The binder covered a largely helical surface of a COX assembly mitochondrial protein from flowering plants (Mesangiospermae), where aliphatic side chains lay among small polar ones. All structures and outcomes here were computed, and none was confirmed by experiment.

Target sequence: MEEVGRDRTGCENLQRALSECHQRFGPGATRDAACRHLNRALAECLVSFVCPEESEAVRTLCGSGGTRLKRSQCQQAQLSLSVCISSHQPD

Starting binder, a 119-residue nanobody: QVQLVESGGGLVQAGGSLRLSCAASGSISSFSIMGWYRQAPGKQRELVATITLGGLTAYADSVKGRFTISRDNAKNTVYLQMNSLKPEDTAVYYCRHVLFEDGGLQWYWGQGTQVTVSS

Modelled complex:
């Protein structure tokens, strides 16, 4: 099946996983807790399509513990990402 | 559908203070960025401040040290405390909210509130 030859999103599997998680649990606090990790993962995935360069910088600079310089660069990347997301004008 | 309601604008003398509020309707989201933008006559809308759900803040250089953004997550409300106001701060201030709901990211603007700083 050649329909999958173009990966449109890395998020489709997460969307499916979240939907399946919601089917396992009835609405309420139990569902919220059980599916919370999937909600967060999907939101982060979608953000990577809205602000790809800023997301890559966070992934790169915030992925390790380390030096004072690395932590400062991570914080700057996180700020740039939040500004980019906030400033986005969807069509 | 989320609605944003701003309040707190008005006329104030230079050196004075104002506090803006923006309440968002709807459920509390697992992902949220709230913020303030402003637009002066004849100028482009510009970022003033943003704050993430976890409290990470960013400010425009022109307002650092004078303005403070904060949020009350239980009330879905963002605030902008504006101190030491200058005539150059005169603008319409817009609330901005980005959130994750119904499997997607959503972006909202408020209608704006006027802030006028007289010399």
């Amino acid at each position: 099946m050649e329909e999958v030859g173009r990966d449109r999103t890395g998020c489709e599997n997460l969307q499916r996983a979240l939907s399946e998680c919601h089917q396992r649990f009835g609405p309420g606090a139990t569902r919220d807790a059980a599916c919370r990790h999937l909600n967060r993962a999907l939101a982060e995935c979608l953000v990577s399509f809205v602000c790809p360069e800023e997301s890559e910088a966070v992934r790169t600079l915030c992925g390790s513990g380390g030096t004072r310089l690395k932590r400062s660069q991570c914080q700057q990347a996180q700020l740039s990402l939040s500004v980019c997301i906030s400033s986005h004008q969807p069509d | 559908q989320v609605q944003l309601v701003e309040s707190g604008g008005g006329l104030v003398q230079a050196g004075g203070s104002l506090r803006l509020s923006c309440a968002a309707s709807g459920s509390i989201s697992s992902f949220s960025i709230m913020g303030w933008y402003r637009q002066a006559p004849g100028k482009q809308r510009e970022l003033v401040a943003t704050i993430t759900l976890g409290g990470l803040t960013a400010y425009a250089d022109s307002v650092k040290g004078r303005f403070t953004i904060s949020r009350d997550n239980a009330k879905n409300t963002v605030y902008l405390q504006m101190n030491s106001l200058k005539p150059e701060d005169t603008a319409v201030y817009y609330c901005r909210h980005v959130l994750f709901e119904d499997g997607g990211l959503q972006w909202y603007w408020g209608q704006g509130t006027q802030v006028t700083v007289s010399s």

Numbering runs sequentially along each chain, without an antibody scheme, and mutations always refer to the binder. At the start, CDR1 residues Phe31 and Ile33 shared target Ile85, and CDR2 Leu56 lay against target Gln78 and Leu79. Framework Tyr37 hydrogen-bonded to target Ser86 and Ser87, while CDR3 reached across both target helices. This design was the first baseline.

With Ala58→Gly, Phe100→Ile and Glu101→Tyr introduced, predicted affinity fell. In CDR3, Phe100 had covered target Asn39, Leu42, Ala43 and Leu46, whereas the shorter isoleucine reached neither leucine. Binder Phe31 also lost target Val47 and Ile85. Positions 58 and 101 made little or no contact, so reduced hydrophobic packing was the likeliest cause.

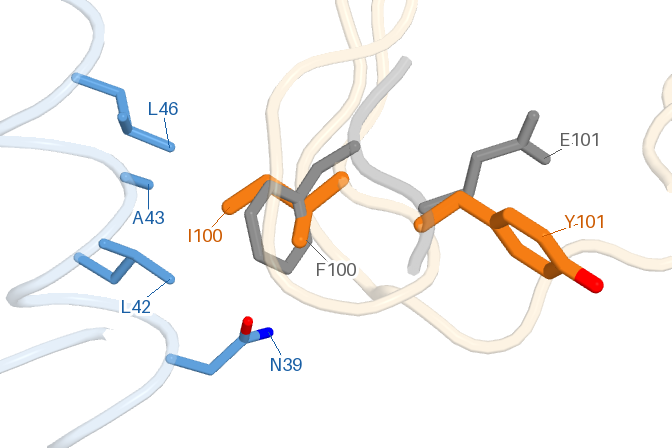
Phe100→Ile and Glu101→Tyr near target Asn39, Leu42, Ala43 and Leu46, with old side chains gray, new ones orange and target residues blue. Here and below, any dashes link polar atoms that lie close in one sampled model; a bond that most other predictions lack is treated as absent in the text.

Swapping in Ile33→Thr, Thr50→Asp and Arg96→Met gave a much weaker predicted binder. The model could not place it reliably. Ile33 had packed against target Ser82 and Ile85, and CDR3 Arg96 had hydrogen-bonded to the backbone of target Ser86 and His88, which methionine's side chain cannot do. Asp50 added a charge near target Val83. Any of these could have contributed.

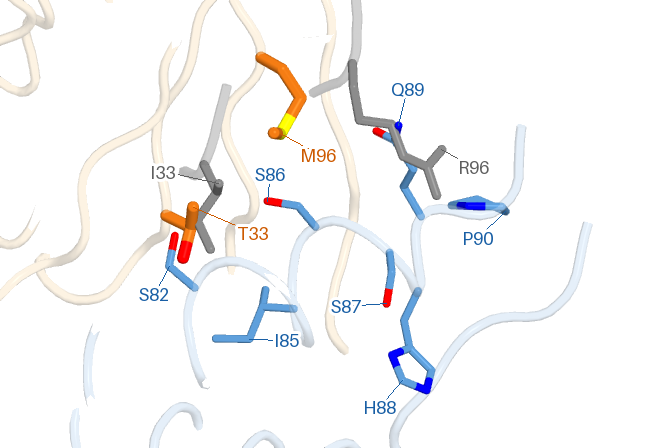
Ile33→Thr and Arg96→Met beside target Ser82, Ile85, Ser86 and His88.

Versus the baseline, the Phe100→Ser, Gln106→Arg variant was probably the stronger binder. Gln106 in CDR3 had made no lasting contact, but arginine formed a salt bridge with target Glu3. Ser100 traded hydrophobic packing for a hydrogen bond to target Asn39, which binder Ser30 now bonded as well. The new charge pair plausibly helped, though neither mutation was tested alone. This variant became the baseline.

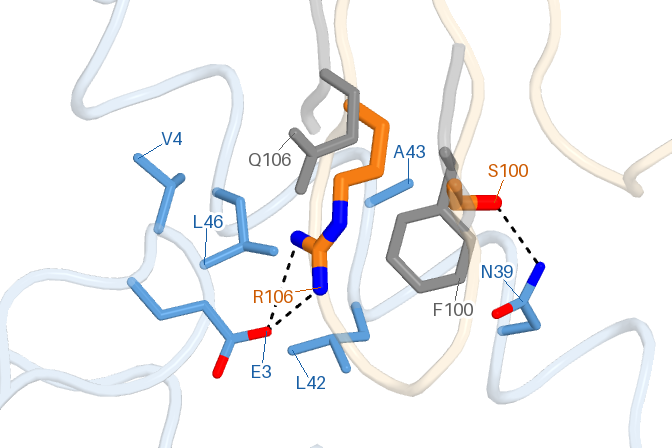
Phe100→Ser and Gln106→Arg with target Glu3, Asn39, Leu42 and Leu46.

Once Thr57→Ala and Ser100→Phe were in the sequence, computed affinity was lower. The ring regained its hydrophobic patch and reached target Leu18, but the hydrogen bonds from binder Ser100 and Ser30 to target Asn39 disappeared. Ala57 in CDR2 gave up only a marginal contact with target Leu79. In this setting, the packing apparently did not repay the lost polar contacts.

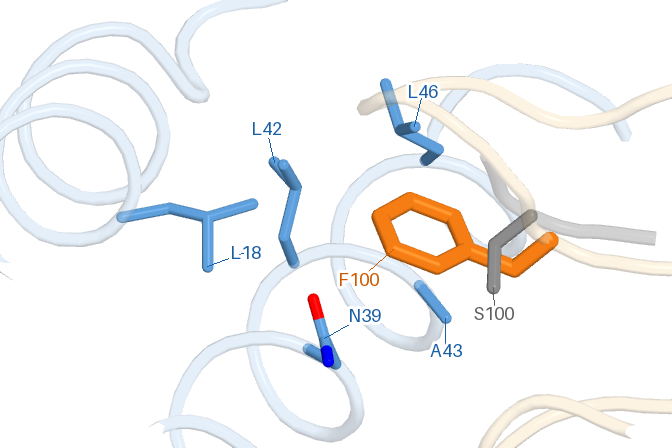
Ser100→Phe among target Leu18, Asn39, Leu42, Ala43 and Leu46.

Together, Ser32→Asp and Ser100→Phe sharply reduced predicted binding. Phenylalanine again displaced the hydrogen bonds to target Asn39. CDR1 position 32 had no persistent target contact as either residue, so the contacts left the size of the drop unexplained.

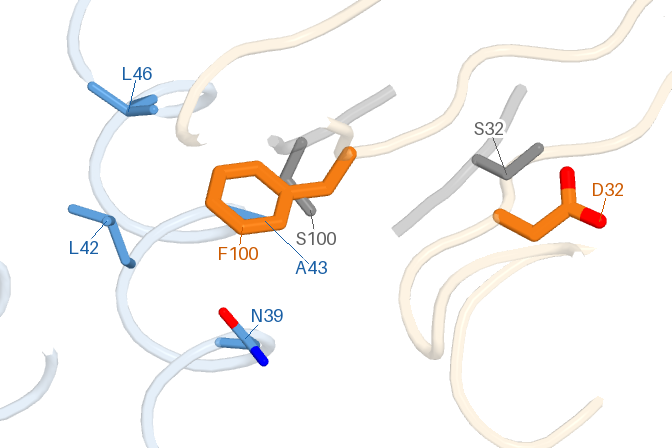
Ser100→Phe and Ser32→Asp near target Asn39, Leu42, Ala43 and Leu46.

When Val98→Ala, Ser100→Ala and Leu105→Val were made, binding was likely to be far poorer. No trustworthy arrangement of the complex emerged. All three trimmed CDR3 side chains that had met the target: Val98 at target Ile85, Ser100 at target Asn39, and Leu105 at target Ala43, Leu46 and Val47. The loop may have been left with too little to hold it.

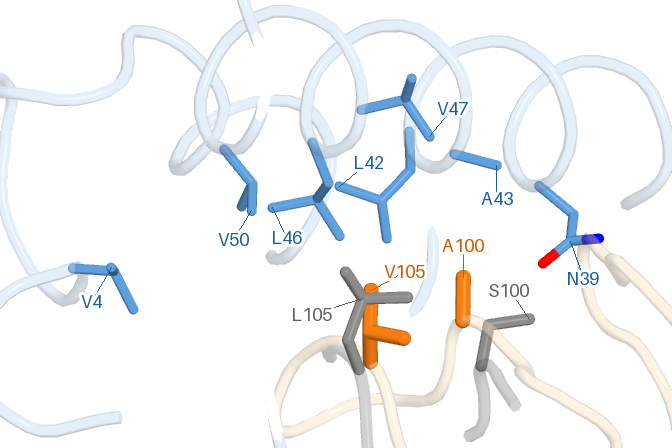
Leu105→Val and Ser100→Ala facing target Asn39, Ala43, Leu46 and Val47.

With Arg96→Gln, Ser100→Phe and Gly104→Ser introduced, predicted affinity rose. Gln96 gave up arginine's bond to target His88 but engaged both the backbone and side chain of target Ser86. Ser104 supplied a hydroxyl where glycine had none and hydrogen-bonded to target Glu3. Phe100 returned to its hydrophobic patch. Since that mutation had also appeared in two weaker variants, the gain probably came from its partners. All three were carried into the new baseline.

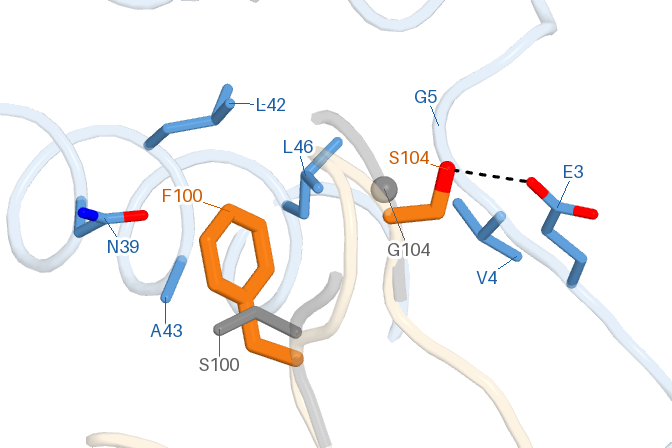
Ser100→Phe and Gly104→Ser with target Glu3, Asn39, Leu42 and Leu46.

Swapping in Ser30→Gly, Gly103→Pro and Tyr108→Met left a much weaker predicted binder. Its position on the target was uncertain. Ser30 and Gly103 had only grazed the target, while Tyr108 had rested on target Met1. Proline restricts the backbone where glycine frees it and may have distorted CDR3, although its effect was not isolated.

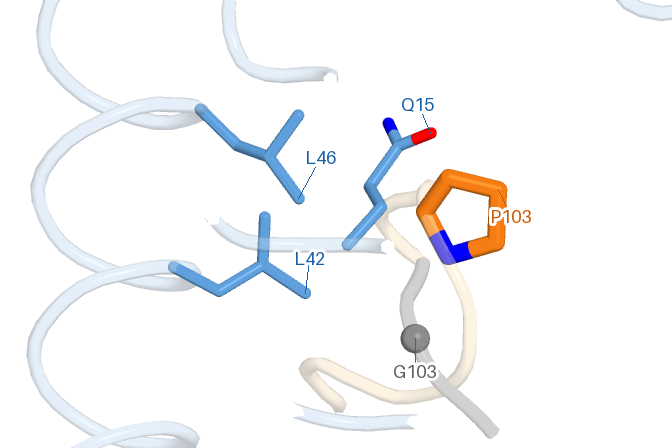
Gly103→Pro near target Gln15, Leu42 and Leu46.

Versus the baseline, the Thr57→Ala, Ser104→Met variant was probably the tighter binder. Met104 gave up the hydrogen bond to target Glu3 but lay along target Glu3, Val4, Gly5 and Arg6. A long, flexible side chain seemed well suited to this extended N-terminal stretch. Position 57 merely brushed target Leu79 before and after, making methionine the likelier source of the gain. Both mutations joined the baseline.

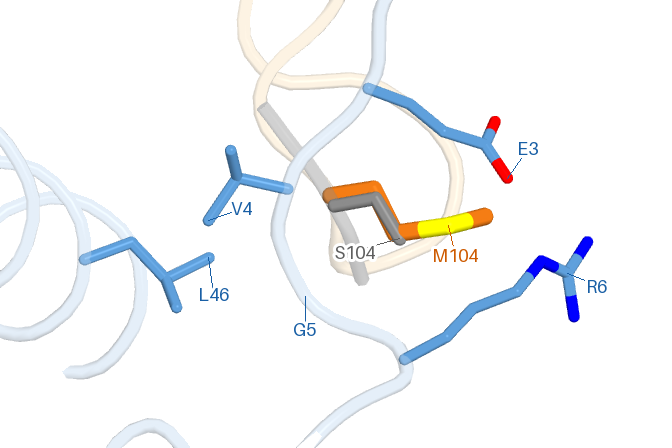
Ser104→Met alongside target Glu3, Val4, Gly5 and Arg6.

Once Val98→Gly, Gly103→Thr and Arg106→Ser were in place, computed affinity was far lower. The model found no convincing way to dock the variant. Serine could not replace the Arg106 salt bridge to target Glu3. The other two positions had only light contacts, but moving glycine from one to the other may have altered the shape of CDR3.

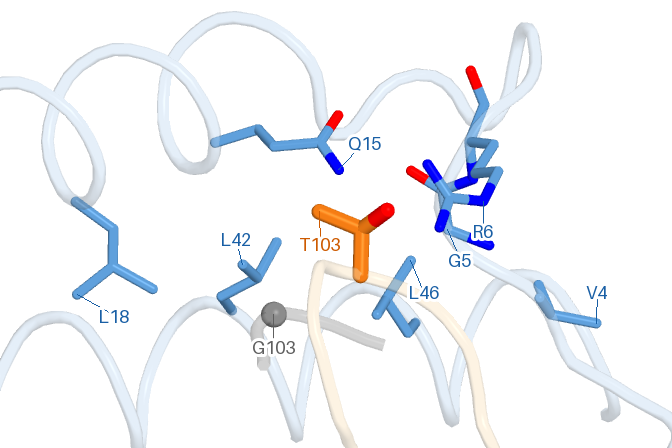
Gly103→Thr, with the variant laid onto the earlier design's pose, near target Gly5, Gln15, Leu42 and Leu46.

In this binder, Ile33→Leu, Leu56→Val and Tyr108→Met greatly reduced predicted binding. Leu33 kept target Ser82 and Ile85, but the shorter Val56 lost the packing against target Gln75, Gln78 and Leu79, and Met108 let go of target Met1. The binder shifted, and its Phe31 left target Val47 and Ile85. Mutations that preserved hydrophobicity had evidently not preserved fit.

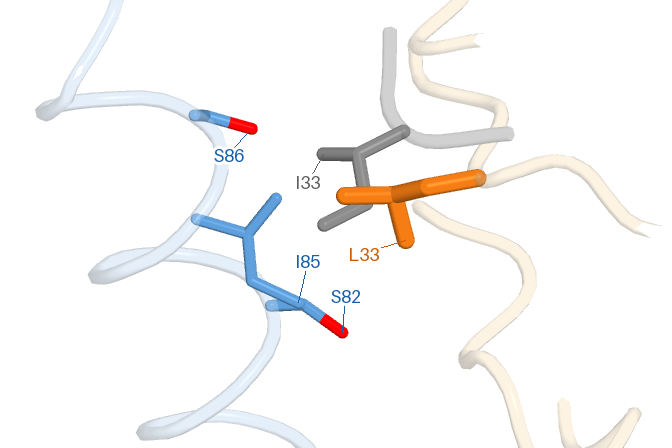
Ile33→Leu beside target Ser82, Ile85 and Ser86.

When Ile33→Leu, Leu105→Gly and Arg106→Lys were made, binding was expected to be far poorer. Leu105 had packed against target Leu46 and Val47 and formed a backbone hydrogen bond with target Val4, and glycine retained none of this. Lys106 kept the positive charge yet made no salt bridge. Leu33 again held its partners while the binder shifted, so the failure of CDR3 to grip was a plausible cause.

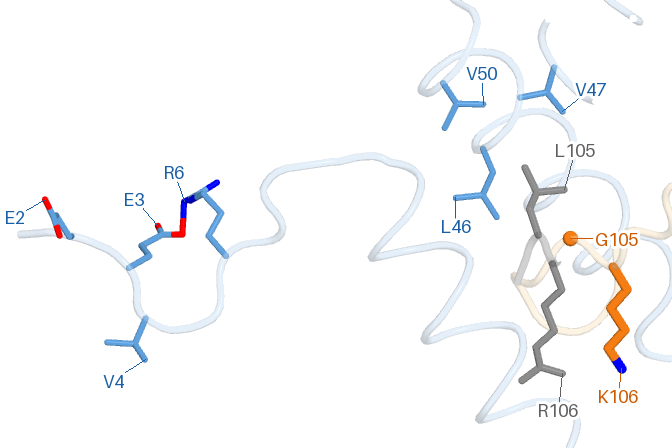
Leu105→Gly and Arg106→Lys with target Glu3, Val4, Leu46 and Val47.

With Ala57→Gly and Arg106→Ile introduced, predicted affinity fell steeply. Ile106 still touched target Met1 but could not pair with target Glu3, and binder Met104 lost that glutamate too. Position 57 had contributed little contact, so this was the clearest sign that the salt bridge mattered, even though arginine sat near the like-charged target Arg6.

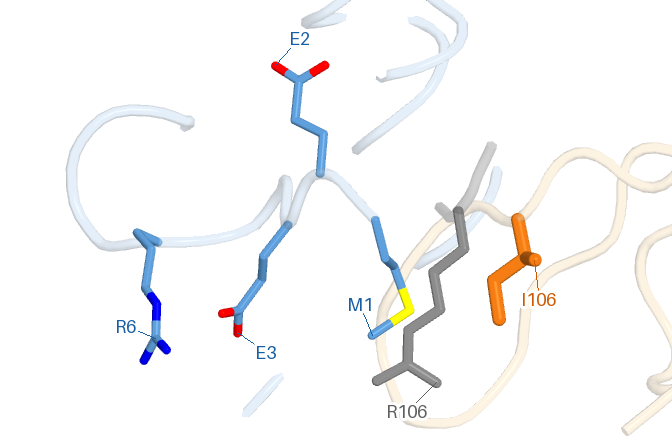
Arg106→Ile near target Met1, Glu2, Glu3 and Arg6.

Swapping in Gln96→Glu and Trp107→Tyr produced a weaker predicted binder. Glu96 kept the side-chain bond to target Ser86 but, lacking an amide donor, lost the backbone one. Tyr107 preserved the hydrogen bonds to the backbone of target Glu2 and Ile85, yet no longer packed against target Glu3, Val4 or Val50. The larger indole seemed better able to span the N-terminal strand and the helices.

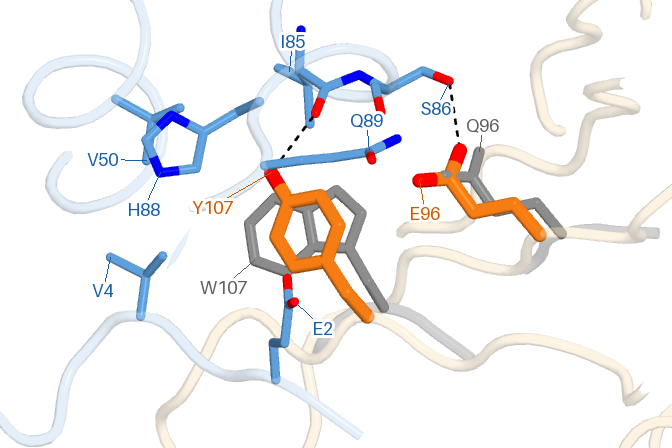
Trp107→Tyr and Gln96→Glu among target Glu2, Val4, Val50, Ile85, Ser86 and His88.

Versus the baseline, the Val98→Trp, Arg106→Trp, Trp107→Phe variant was probably a far weaker binder. It had no dependable binding position. The mutations removed the charge facing target Glu3 and the indole nitrogen available to target Ile85, and placed a bulky ring close to target Ile85 and Ser86. Their separate costs could not be resolved.

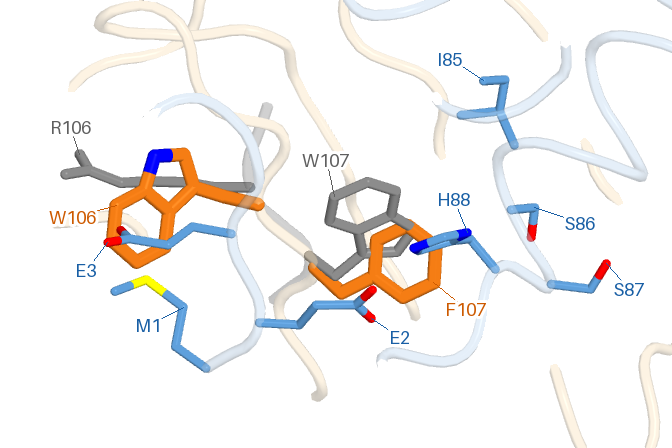
Trp107→Phe and Arg106→Trp, with the variant laid onto the earlier design's pose, near target Glu2, Glu3, Ile85 and His88.

Once Leu56→Ile and Phe100→Asn were in the sequence, computed affinity was much lower. Asn100 hydrogen-bonded to target Asn39, as serine had, but left target Leu42 and Leu46 uncovered. Ile56 lost target Gln75 and Leu79 while picking up target Cys74, and binder Met104 slipped off target Val4 and Gly5. Since serine at 100 had served in an earlier baseline, polarity alone could not explain the drop.

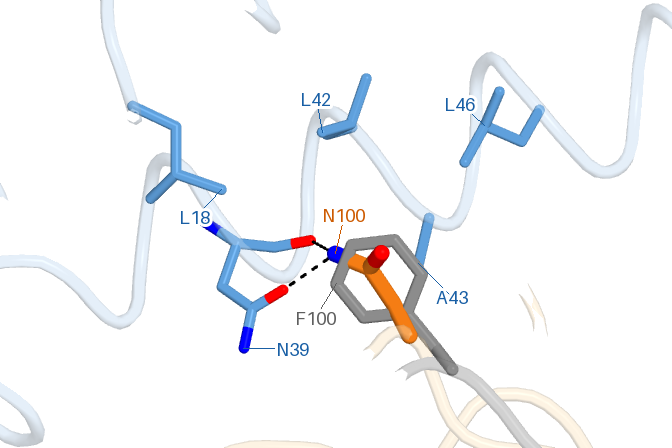
Phe100→Asn facing target Asn39, Leu42, Ala43 and Leu46.

Together, Ala58→Gln, Gly103→Phe and Leu105→Ile reduced predicted binding. Gln58 in CDR2 packed against target Leu79 and Val83, Phe103 reached target Leu18, Ser19 and His22, and Ile105 kept leucine's contacts while adding target Ala43. Binder Arg106 lost target Met1, but these mostly richer contacts did not account for the result. Replacing glycine may have strained the loop.

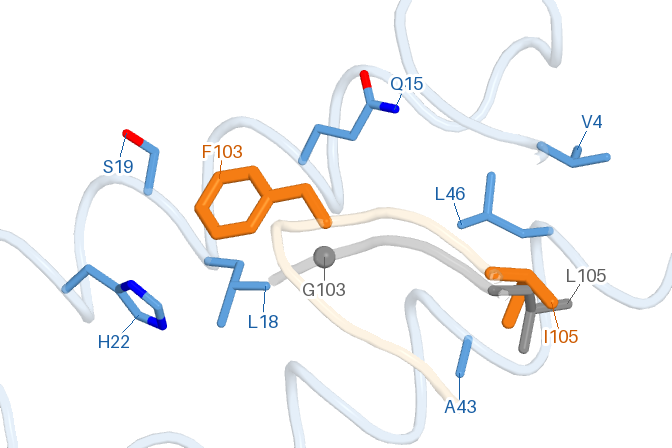
Leu105→Ile and Gly103→Phe with target Val4, Leu18, Ser19, His22 and Leu46.

When Thr50→Leu, Leu56→Ile and Gly103→Asp were made, binding was likely to be poorer. Leu50 in CDR2 gained packing against target Ser82 and Val83, but Ile56 only skimmed target Gln75. Asp103 set a carboxylate against target Leu18 and Leu42, which could not compensate its charge. Either that mismatch or the loss of leucine's reach at 56 may have outweighed the new packing.

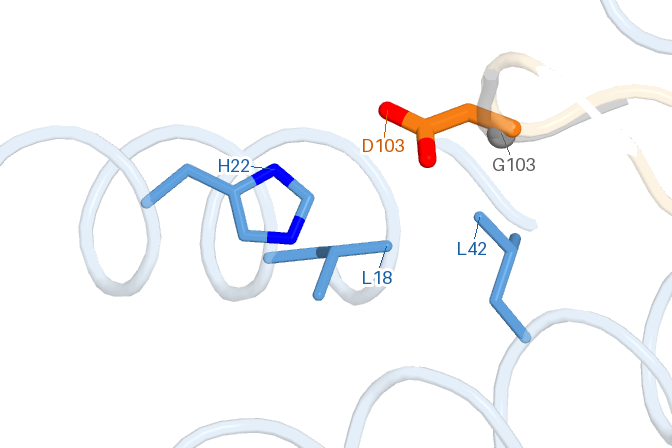
Gly103→Asp near target Leu18, His22 and Leu42.

The best design overall was the baseline reached with Thr57→Ala and Ser104→Met. It differed from the start by Thr57→Ala, Arg96→Gln, Gly104→Met and Gln106→Arg, had a confidently modelled interface, and was predicted to bind far better.

Final sequence: QVQLVESGGGLVQAGGSLRLSCAASGSISSFSIMGWYRQAPGKQRELVATITLGGLAAYADSVKGRFTISRDNAKNTVYLQMNSLKPEDTAVYYCQHVLFEDGMLRWYWGQGTQVTVSS

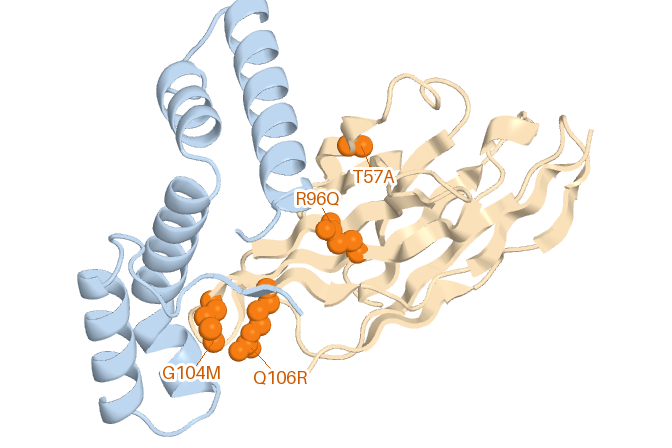
The whole final complex, with the target pale blue, the binder pale orange and side chains that differ from the start as orange spheres.

The predictions favored a CDR3 that held the target's N-terminal strand and its helices together. That meant a long, flexible methionine at 104 along target Glu3 to Arg6, leucine at 105 against target Leu46 and Val47, arginine at 106 for target Glu3, and tryptophan at 107 reaching target Val4, Val50 and His88. Backbone hydrogen bonds from 105 and 107 fastened the strand, and Tyr108 covered target Met1. Target Ser86 suited the hydrogen-bonding side chains of Gln96 and Tyr37, while Phe31, Ile33, Leu47 and Leu56 supplied hydrophobic packing on the helices. Position 100 depended on context, with phenylalanine over target Leu42 and Leu46 in the best design and serine bonded to target Asn39 in an earlier one.

The predictions disfavored variants that replaced Arg106, shrank 105 or 107, put a β-branched residue at 56, or replaced Gly103 or Val98, and added contacts alone did not ensure a gain. Every mutation was tested alongside others, so these preferences remained inferences.